The target is carbon monoxide dehydrogenase from Myxococcia.

Target sequence, possibly a single domain of the protein: MPKFRHEYTHDVDAVFQLLTSPDALRKRCEALGERDVKVEVSEEGETTKTRVAREVEQELPGFAKKLFKPTNVLVEKEEWQTRGDRKTAKGQLKIVGTGATIDSTITLSPRGTGSVYEIDFHVTAKAPLIRKKLEAFIGETALESLRKQHEHFARVLAG

Starting minibinder sequence: MYIEIVERRGSKRRTTIYESDDPAALRAAARRIARRARSGTTVRLVVGDRTVWEVDFDPDDLFD

Folding the sequences together gives this model.
């Protein structure tokens, strides 16, 4: 099960604001070169739901080039809750038309005067002959995307 | 270029952003959204840093 972790110098509330800001999420996608972006953020009570849909171009490994399109629509959903001094979320990313999904659990917690973002995720792909290779590729791609996303947010916070 | 829609209903708030490089598609989407949007909705069309079009629907009654 892949894991990703990013430490921030800014506190939980500052980072959470970016992770759930419609404009910040739009700019995240722009910074990564993602196109046709749709962002929805809903707030009700202490629950915040985000949905980010976008088109992504990805270089495909040889085993996947004949089976998959290089351009895919990704739909990302997160449902955030406040739990004491931290924020937690359940997330899902769907790669539309492929049957591939990533399910995740996210924690944004205090660390000293800053915070730490942690995500555990599980890749499920429906590709009988290449399932393990495809799931590994998707997981590696997701880790690289997460690195770029959080580096972007760190730059935004630094001003 | 993007459309921003802010909807308020009671204690619930939803903000939606549609971004596209196709101005005609965005204008068509904005009109479609505006036809359905009633109380407590603001629809904006933004180009670069500027709001080039904005409509507030039925602002005389606040939901929250």
């Amino acid at each position: 099960m892949p894991k990703f972790r990013h430490e921030y110098t800014h506190d939980v509330d500052a980072v959470f604001q970016l992770l759930t800001s419609p404009d910040a999420l739009r700019k995240r996608c722009e910074a990564l070169g993602e196109r046709d972006v749709k962002v929805e953020v809903s707030e009700e009570g202490e629950t915040t739901k985000t949905r980010v849909a976008r088109e992504v171009e990805q270089e495909l490994p040889g085993f996947a080039k004949k089976l998959f399109k290089p351009t895919n629509v990704l739909v990302e959903k997160e449902e955030w809750q406040t739990r004491g001094d931290r924020k937690t979320a359940k997330g899902q990313l769907k790669i539309v038309g492929t049957g591939a999904t990533i399910d995740s659990t996210i924690t944004l917690s205090p660390r000293g005067t800053g915070s730490v973002y942690e995500i555990d995720f599980h890749v499920t792909a429906k590709a009988p002959l290449i399932r393990k290779k495809l799931e590994a590729f998707i997981g590696e791609t997701a880790l690289e995307s997460l690195r770029k996303q959080h580096e972007h947010f760190a730059r935004v916070l630094a001003g | 270029m993007y459309i921003e829609i802010v909807e308020r209903r009671g204690s619930k708030r939803r903000t939606t952003i549609y971004e596209s490089d196709d101005p005609a598609a965005l204008r068509a989407a904005a009109r479609r959204i505006a036809r359905r949007a009633r109380s407590g909705t603001t629809v904006r069309l933004v180009v670069g840093d500027r709001t080039v079009w904005e409509v507030d629907f039925d602002p005389d009654d606040l939901f929250d």

All structures and outcomes here are computed predictions, not measurements.

We begin with Thr15Val in the binder's second strand, which ranks about level with the starting design. Threonine and valine are similar in shape, and both rest against the target's Pro22 while their backbone hydrogen-bonds to that of its Val41. The hydroxyl seems dispensable, and the starting sequence remains our working design.

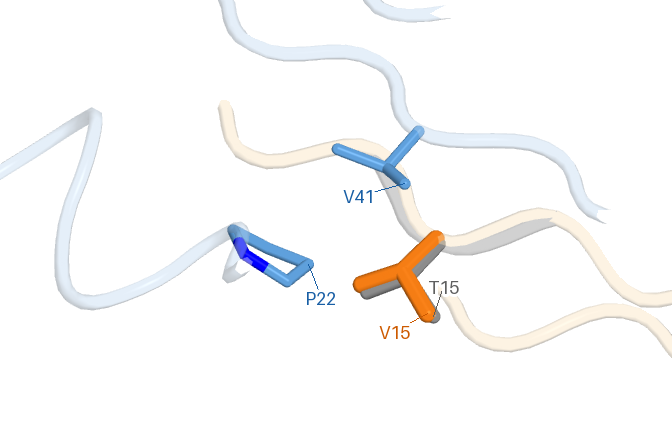
Thr15Val, with the old side chain in gray, the new one in orange, and the target's Pro22 and Val41 in blue. These views use one predicted model apiece and draw its polar contacts as dashes; the text counts only contacts that most of the models share.

Further along that strand, Glu19Leu leaves predicted binding about the same. Glutamate forms a salt bridge with the target's Arg26 but sits near its negatively charged Glu30. Leucine lies against Glu30 and keeps the contact and backbone pairing with target Val37. Losing an attraction and a repulsion together may even out. The substitution is not kept.

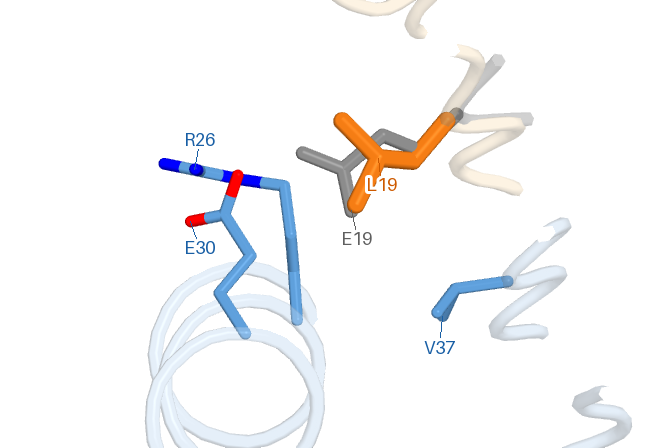
Glu19Leu beside the target's Arg26, Glu30 and Val37.

Thr16Gly/Glu19Arg/Asp21Trp ranks far worse and is dropped. The variant cannot be placed reliably, so we have only the old contacts to reason from. Binder Thr16 touches the target's Lys38 and Glu40, while binder Glu19 and Asp21 form salt bridges with target Arg26 and Arg35. Removing these acids could hurt, as could a flexible glycine within a strand.

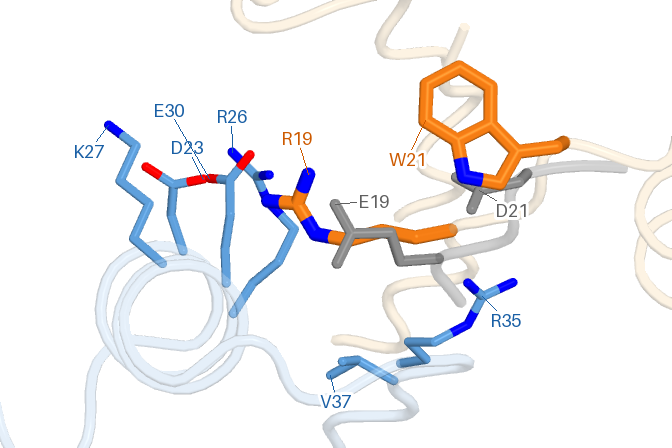
Glu19Arg and Asp21Trp laid onto the earlier pose, near target residues including Arg26, Glu30 and Arg35.

Tyr2Gln/Lys12Arg/Ile17Tyr scores far below the working design, with no dependable bound structure. Beforehand, binder Tyr2 leans on the target's Arg26, Lys12 on its Glu44, and Ile17 on its Pro22 and Arg26. A tyrosine at 17 may be too bulky against this helical part of the target, but the substitutions cannot be judged separately, and none is kept.

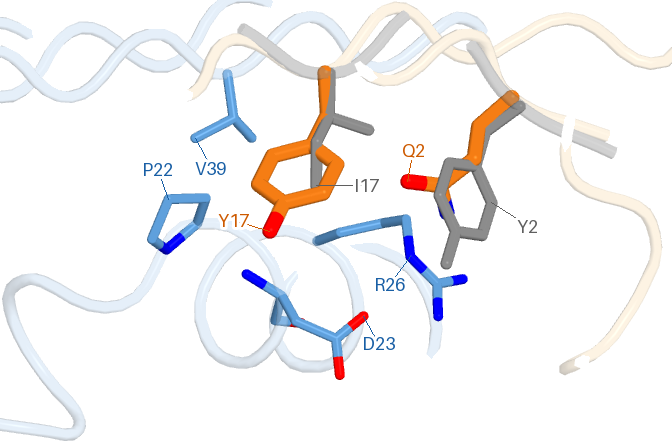
Ile17Tyr and Tyr2Gln superimposed on the earlier pose, with the target's Pro22, Asp23, Arg26 and Val39.

With Arg14Ser/Ile17Gln/Tyr18Asp, the ranking hardly moves. Binder Ser14 still touches target Ser42, and Asp18 touches target Lys38 without the tyrosine's hydrogen bond. Gln17 keeps isoleucine's contacts and adds hydrogen bonds to the target's Asp23 and Arg26. Elsewhere on the binder, Tyr2 gains a hydrogen bond to that arginine, Glu19 trades its salt bridge for a hydrogen bond to the backbone of target Val37, and Glu4 comes near the like charge of target Asp23. Gains and losses plausibly cancel, and the working design stands.

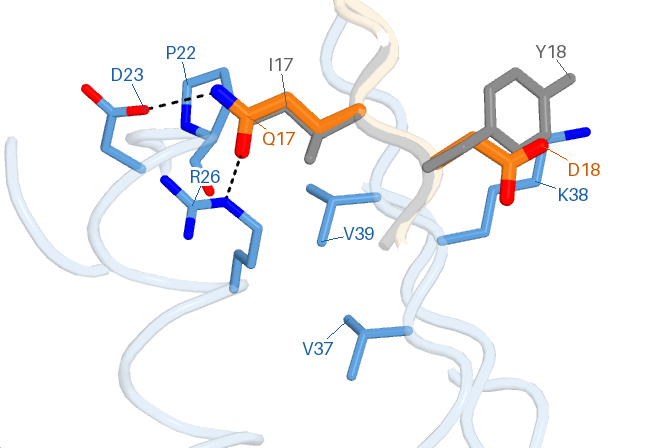
Ile17Gln and Tyr18Asp among target residues including Pro22, Asp23, Arg26 and Lys38.

Lys12Arg alone scores about level with the working design and is not adopted. Either long, positive side chain lies against the target's Glu44. This suggests that the earlier drop with Tyr2Gln/Lys12Arg/Ile17Tyr owes more to binder position 2 or 17.

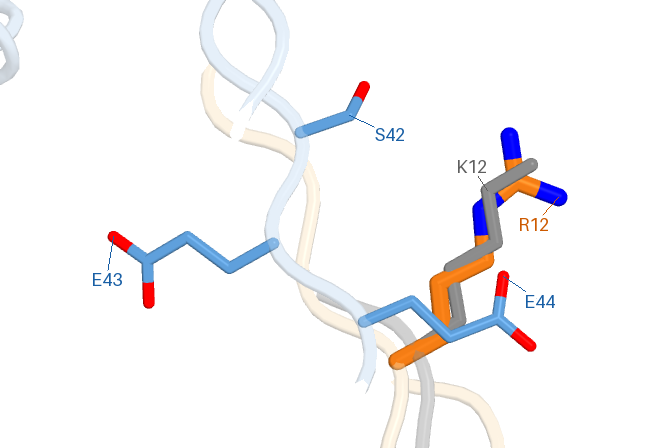
Lys12Arg alongside the target's Ser42, Glu43 and Glu44.

For Tyr2Lys/Thr15His/Asp21Gln, predicted binding is weaker, and the variant is set aside. Its placement is uncertain, but there are several possible causes. Lysine brings a positive charge to where tyrosine meets the target's Arg26, histidine needs more room than threonine beside its Pro22, and glutamine cannot keep the salt bridge to its Arg35.

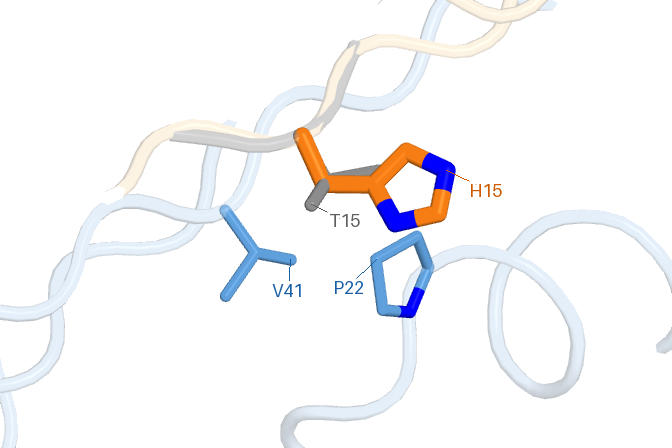
Thr15His next to the target's Pro22 and Val41.

Arg13His/Ile17Ser is predicted to bind far more weakly, and we keep neither substitution. In the working design, binder residues 13 and 17 pair through their backbones with the target's Glu43 and Val39; the variant finds no convincing arrangement. Serine may be too small to replace isoleucine against target Pro22 and Arg26, though the histidine may also contribute.

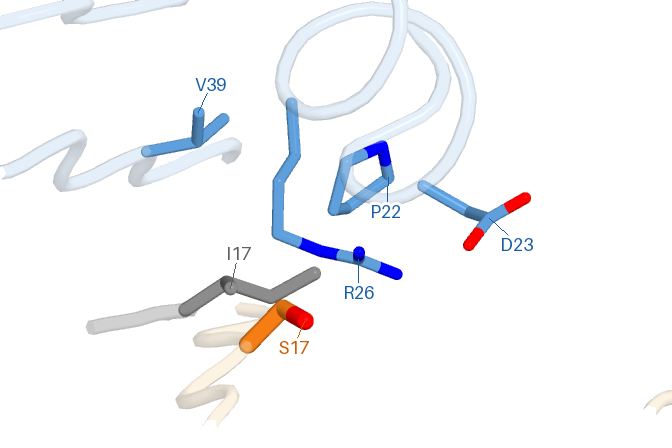
Ile17Ser with the target's Pro22, Asp23, Arg26 and Val39.

Glu4Lys/Thr15Val/Glu19Leu ranks better and becomes the working design. In the binder's first strand, Glu4 has no steady partner, whereas Lys4 forms a salt bridge with the target's Asp23. Val15 and Leu19 make the same contacts as when tried singly. Binder Ile17 now also reaches target Asp23, and binder Ser20 hydrogen-bonds to target Asp36. The charge reversal is an appealing explanation, since the other substitutions are neutral alone, but they may work in combination.

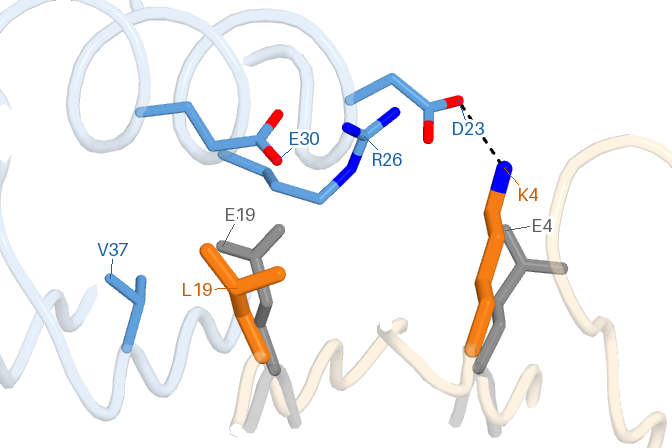
Glu19Leu and Glu4Lys with the target's Asp23, Arg26, Glu30 and Val37.

Adding Arg31Glu/Asp56Ser makes the modelled interaction stronger, and both substitutions are carried forward. They sit in the binder's helix and fourth strand, and neither position has a steady target contact before or after. Binder Tyr2 gains a hydrogen bond to target Arg26, but the contacts do not show how these substitutions would bring that about.

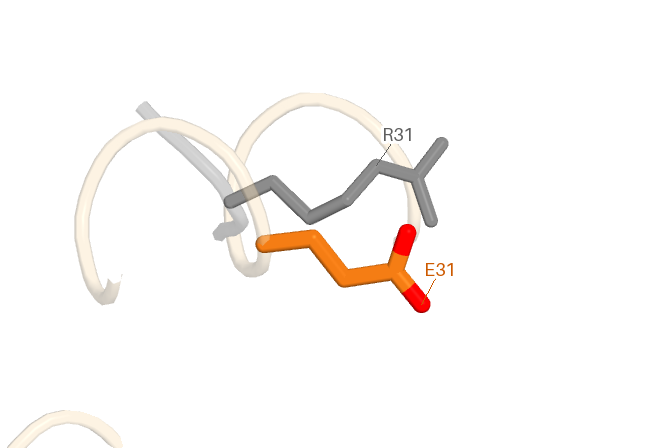
Arg31Glu, with the old binder laid onto the new pose and no target residue close enough to draw.

Val47Asp, in the binder's third strand, scores above the working design and is kept. Neither valine nor aspartate consistently touches the target, and the only interface change is that binder Tyr18 loses its hydrogen bond to target Lys38. The contacts do not explain this gain.

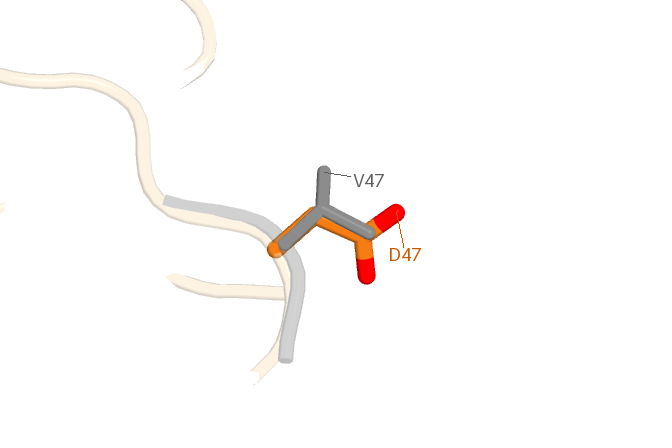
Val47Asp, with no target residue near enough to show.

With Lys4Asn/Ile17Val/Leu19Asp, predicted binding is far weaker, so the working design stays. Asn4 loses the salt bridge to the target's Asp23, and the shorter Val17 no longer touches that residue either. Asp19 stays paired with target Val37, adds a hydrogen bond to its backbone, and lies against target Arg26 instead of Glu30. Letting go of Asp23 is a plausible cost, although this variant cannot apportion it.

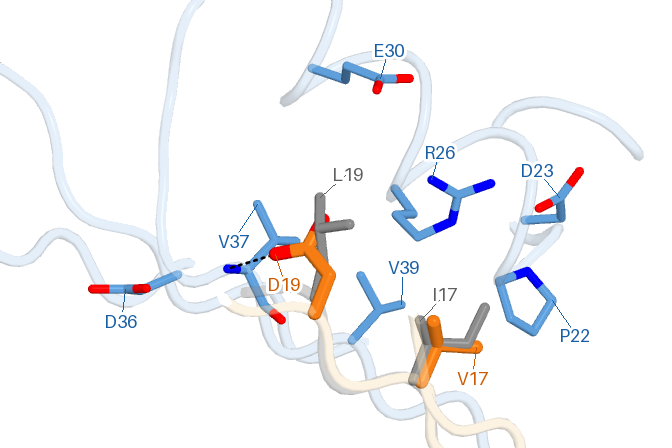
Ile17Val and Leu19Asp among target residues including Pro22, Asp23, Arg26, Glu30 and Val37.

Arg36Glu/Ser39Pro ranks about the same and is not retained. These binder positions, in the helix and a loop, make no lasting target contact in either form. Adding negative charge away from the interface is evidently no guarantee of a better ranking.

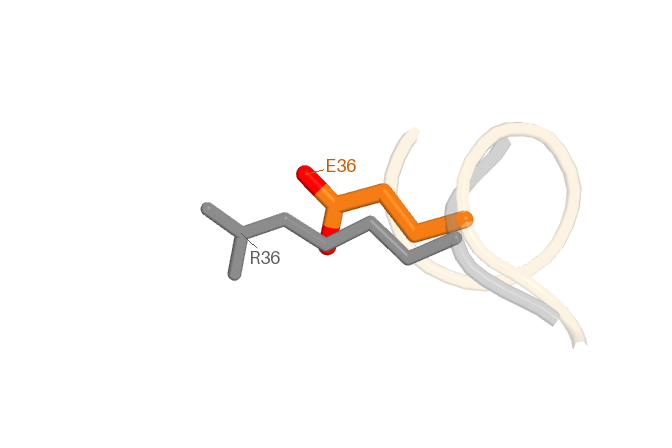
Arg36Glu, with no target residue within drawing range.

Arg13Ile, back in the binder's second strand, is predicted to bind more weakly, so arginine stays. Both residues make the same backbone hydrogen bond with the target's Glu43, which leaves the loss unexplained by direct contacts. Perhaps a positive charge helps at longer range, near the target's acidic Glu43 and Glu44.

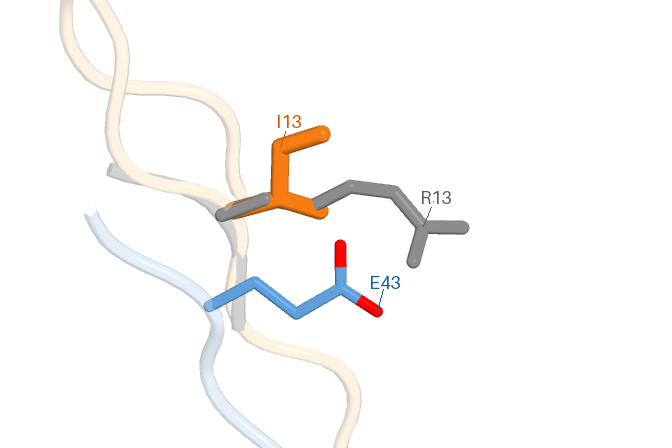
Arg13Ile opposite the target's Glu43.

With Lys12Arg/Val52Ile, the modelled interaction is essentially unchanged, and neither substitution is taken up. Binder Arg12 keeps the contact with target Glu44 and adds a salt bridge to it, while position 52, in the fourth strand, has no steady target partner either way. An extra salt bridge need not improve a design, possibly because water competes for exposed charges.

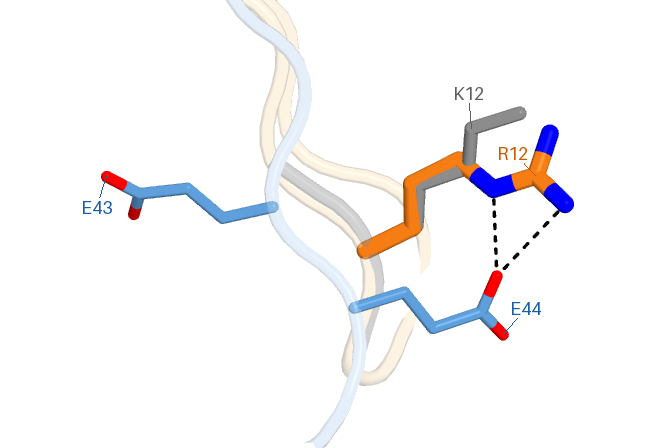
Lys12Arg near the target's Glu43 and Glu44.

Val15Leu/Tyr18Asn/Asp21Glu ranks far worse and is discarded, with no trustworthy pose to inspect. Leucine may crowd the target's Pro22 where valine fits, asparagine removes the ring that lies against its Lys38, and the longer glutamate may shift the salt bridge with its Arg35. Valine and tyrosine also favor strands more than their replacements do. Any of these could contribute.

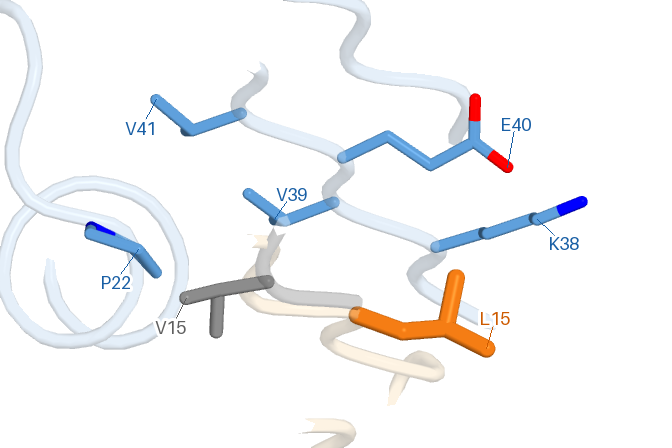
Val15Leu laid onto the earlier pose, with the target's Pro22 and Lys38 through Val41.

Leu19Glu, a return to the starting residue, scores below the working design, so leucine stays. Glutamate regains the salt bridge with target Arg26 but again sits near the like charge of target Glu30, and binder Thr16 loses touch with target Lys38. The two residues are about equivalent in the starting design, so the preference for leucine seems to depend on the substitutions made since.

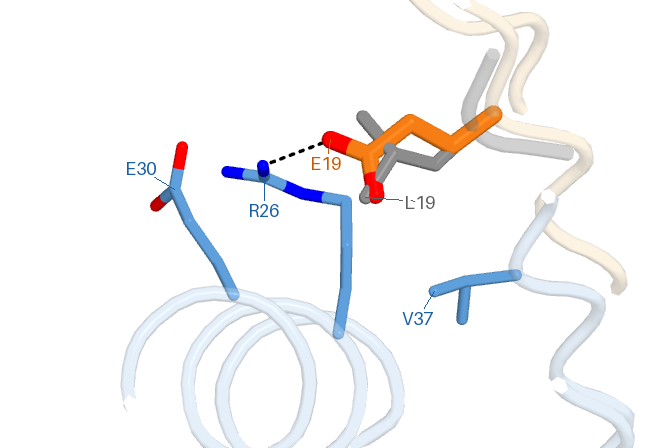
Leu19Glu beside the target's Arg26, Glu30 and Val37.

Asp21Asn, in the loop after the binder's second strand, makes little difference to predicted binding and is not adopted. Aspartate forms a salt bridge with the target's Arg35, whereas asparagine only grazes it. That bridge appears to matter little here, so its loss is a doubtful explanation for the earlier drops involving position 21.

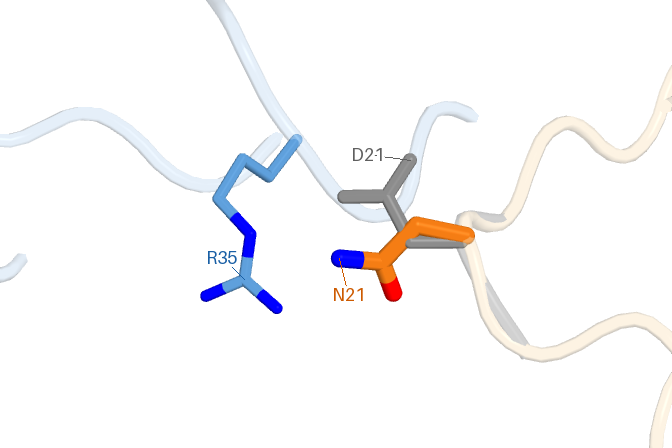
Asp21Asn with the target's Arg35.

Ile17Val on its own is predicted to bind far more weakly, and isoleucine stays. Valine keeps the backbone pairing with the target's Val39 and still meets its Pro22 and Arg26, but no longer reaches its Asp23. Binder Tyr18 regains its hydrogen bond to target Lys38 without making up the difference. Reach appears important at 17, which fits the tolerated glutamine variant and the poor serine one, while tyrosine may be too large. This substitution could also account for much of the drop with Lys4Asn/Ile17Val/Leu19Asp.

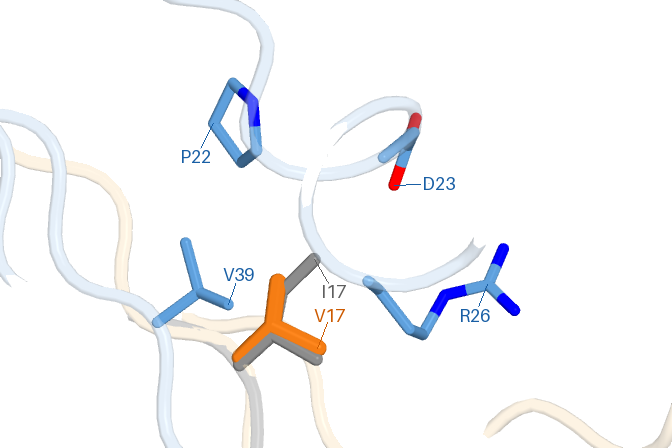
Ile17Val with the target's Pro22, Asp23, Arg26 and Val39.

The best design overall carries Glu4Lys/Thr15Val/Glu19Leu/Arg31Glu/Val47Asp/Asp56Ser. It ranks far better than the start, and its interface is predicted with confidence.

Final sequence: MYIKIVERRGSKRRVTIYLSDDPAALRAAAERIARRARSGTTVRLVDGDRTVWEVSFDPDDLFD

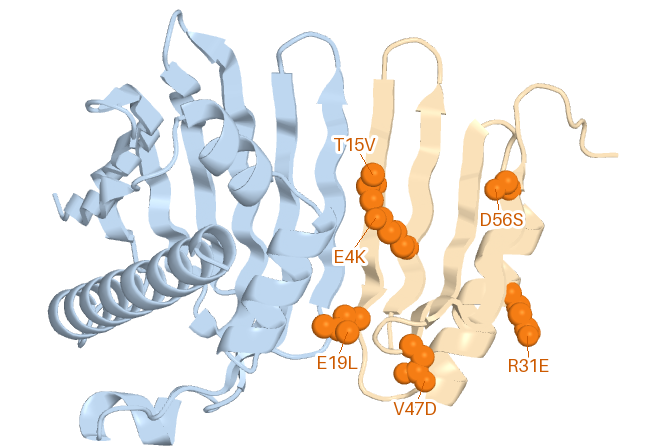
The final complex, with the target in pale blue, the binder in pale orange, and side chains that differ from the start as orange spheres.

So what does this target want from a binder? The predictions favor a strand laid along the target's own, with binder positions 13, 15, 17 and 19 pairing through their backbones with target Glu43, Val41, Val39 and Val37. The clearest side-chain preference is for isoleucine at 17, long enough to span the target's Pro22, Asp23 and Arg26. On either side, they favor a compact valine or threonine at 15 against target Pro22 and, in the improved design, leucine over glutamate at 19 beside target Glu30. Arginine is preferred to isoleucine at 13.

From the neighboring strand, the best-ranked design offers Lys4 to the target's Asp23 and Tyr2 to its Arg26, though neither position is tested alone. The ends of the interface are more forgiving, accepting lysine or arginine at binder position 12 and aspartate or asparagine at 21. Substitutions outside the interface can also help, for reasons the contacts leave open.

Above all, the predictions argue against shortening binder residue 17. Less certainly, since the evidence comes from combined substitutions, they disfavor an aromatic ring there, larger side chains at 15, glycine within the pairing strand, and giving up the tyrosine at 2.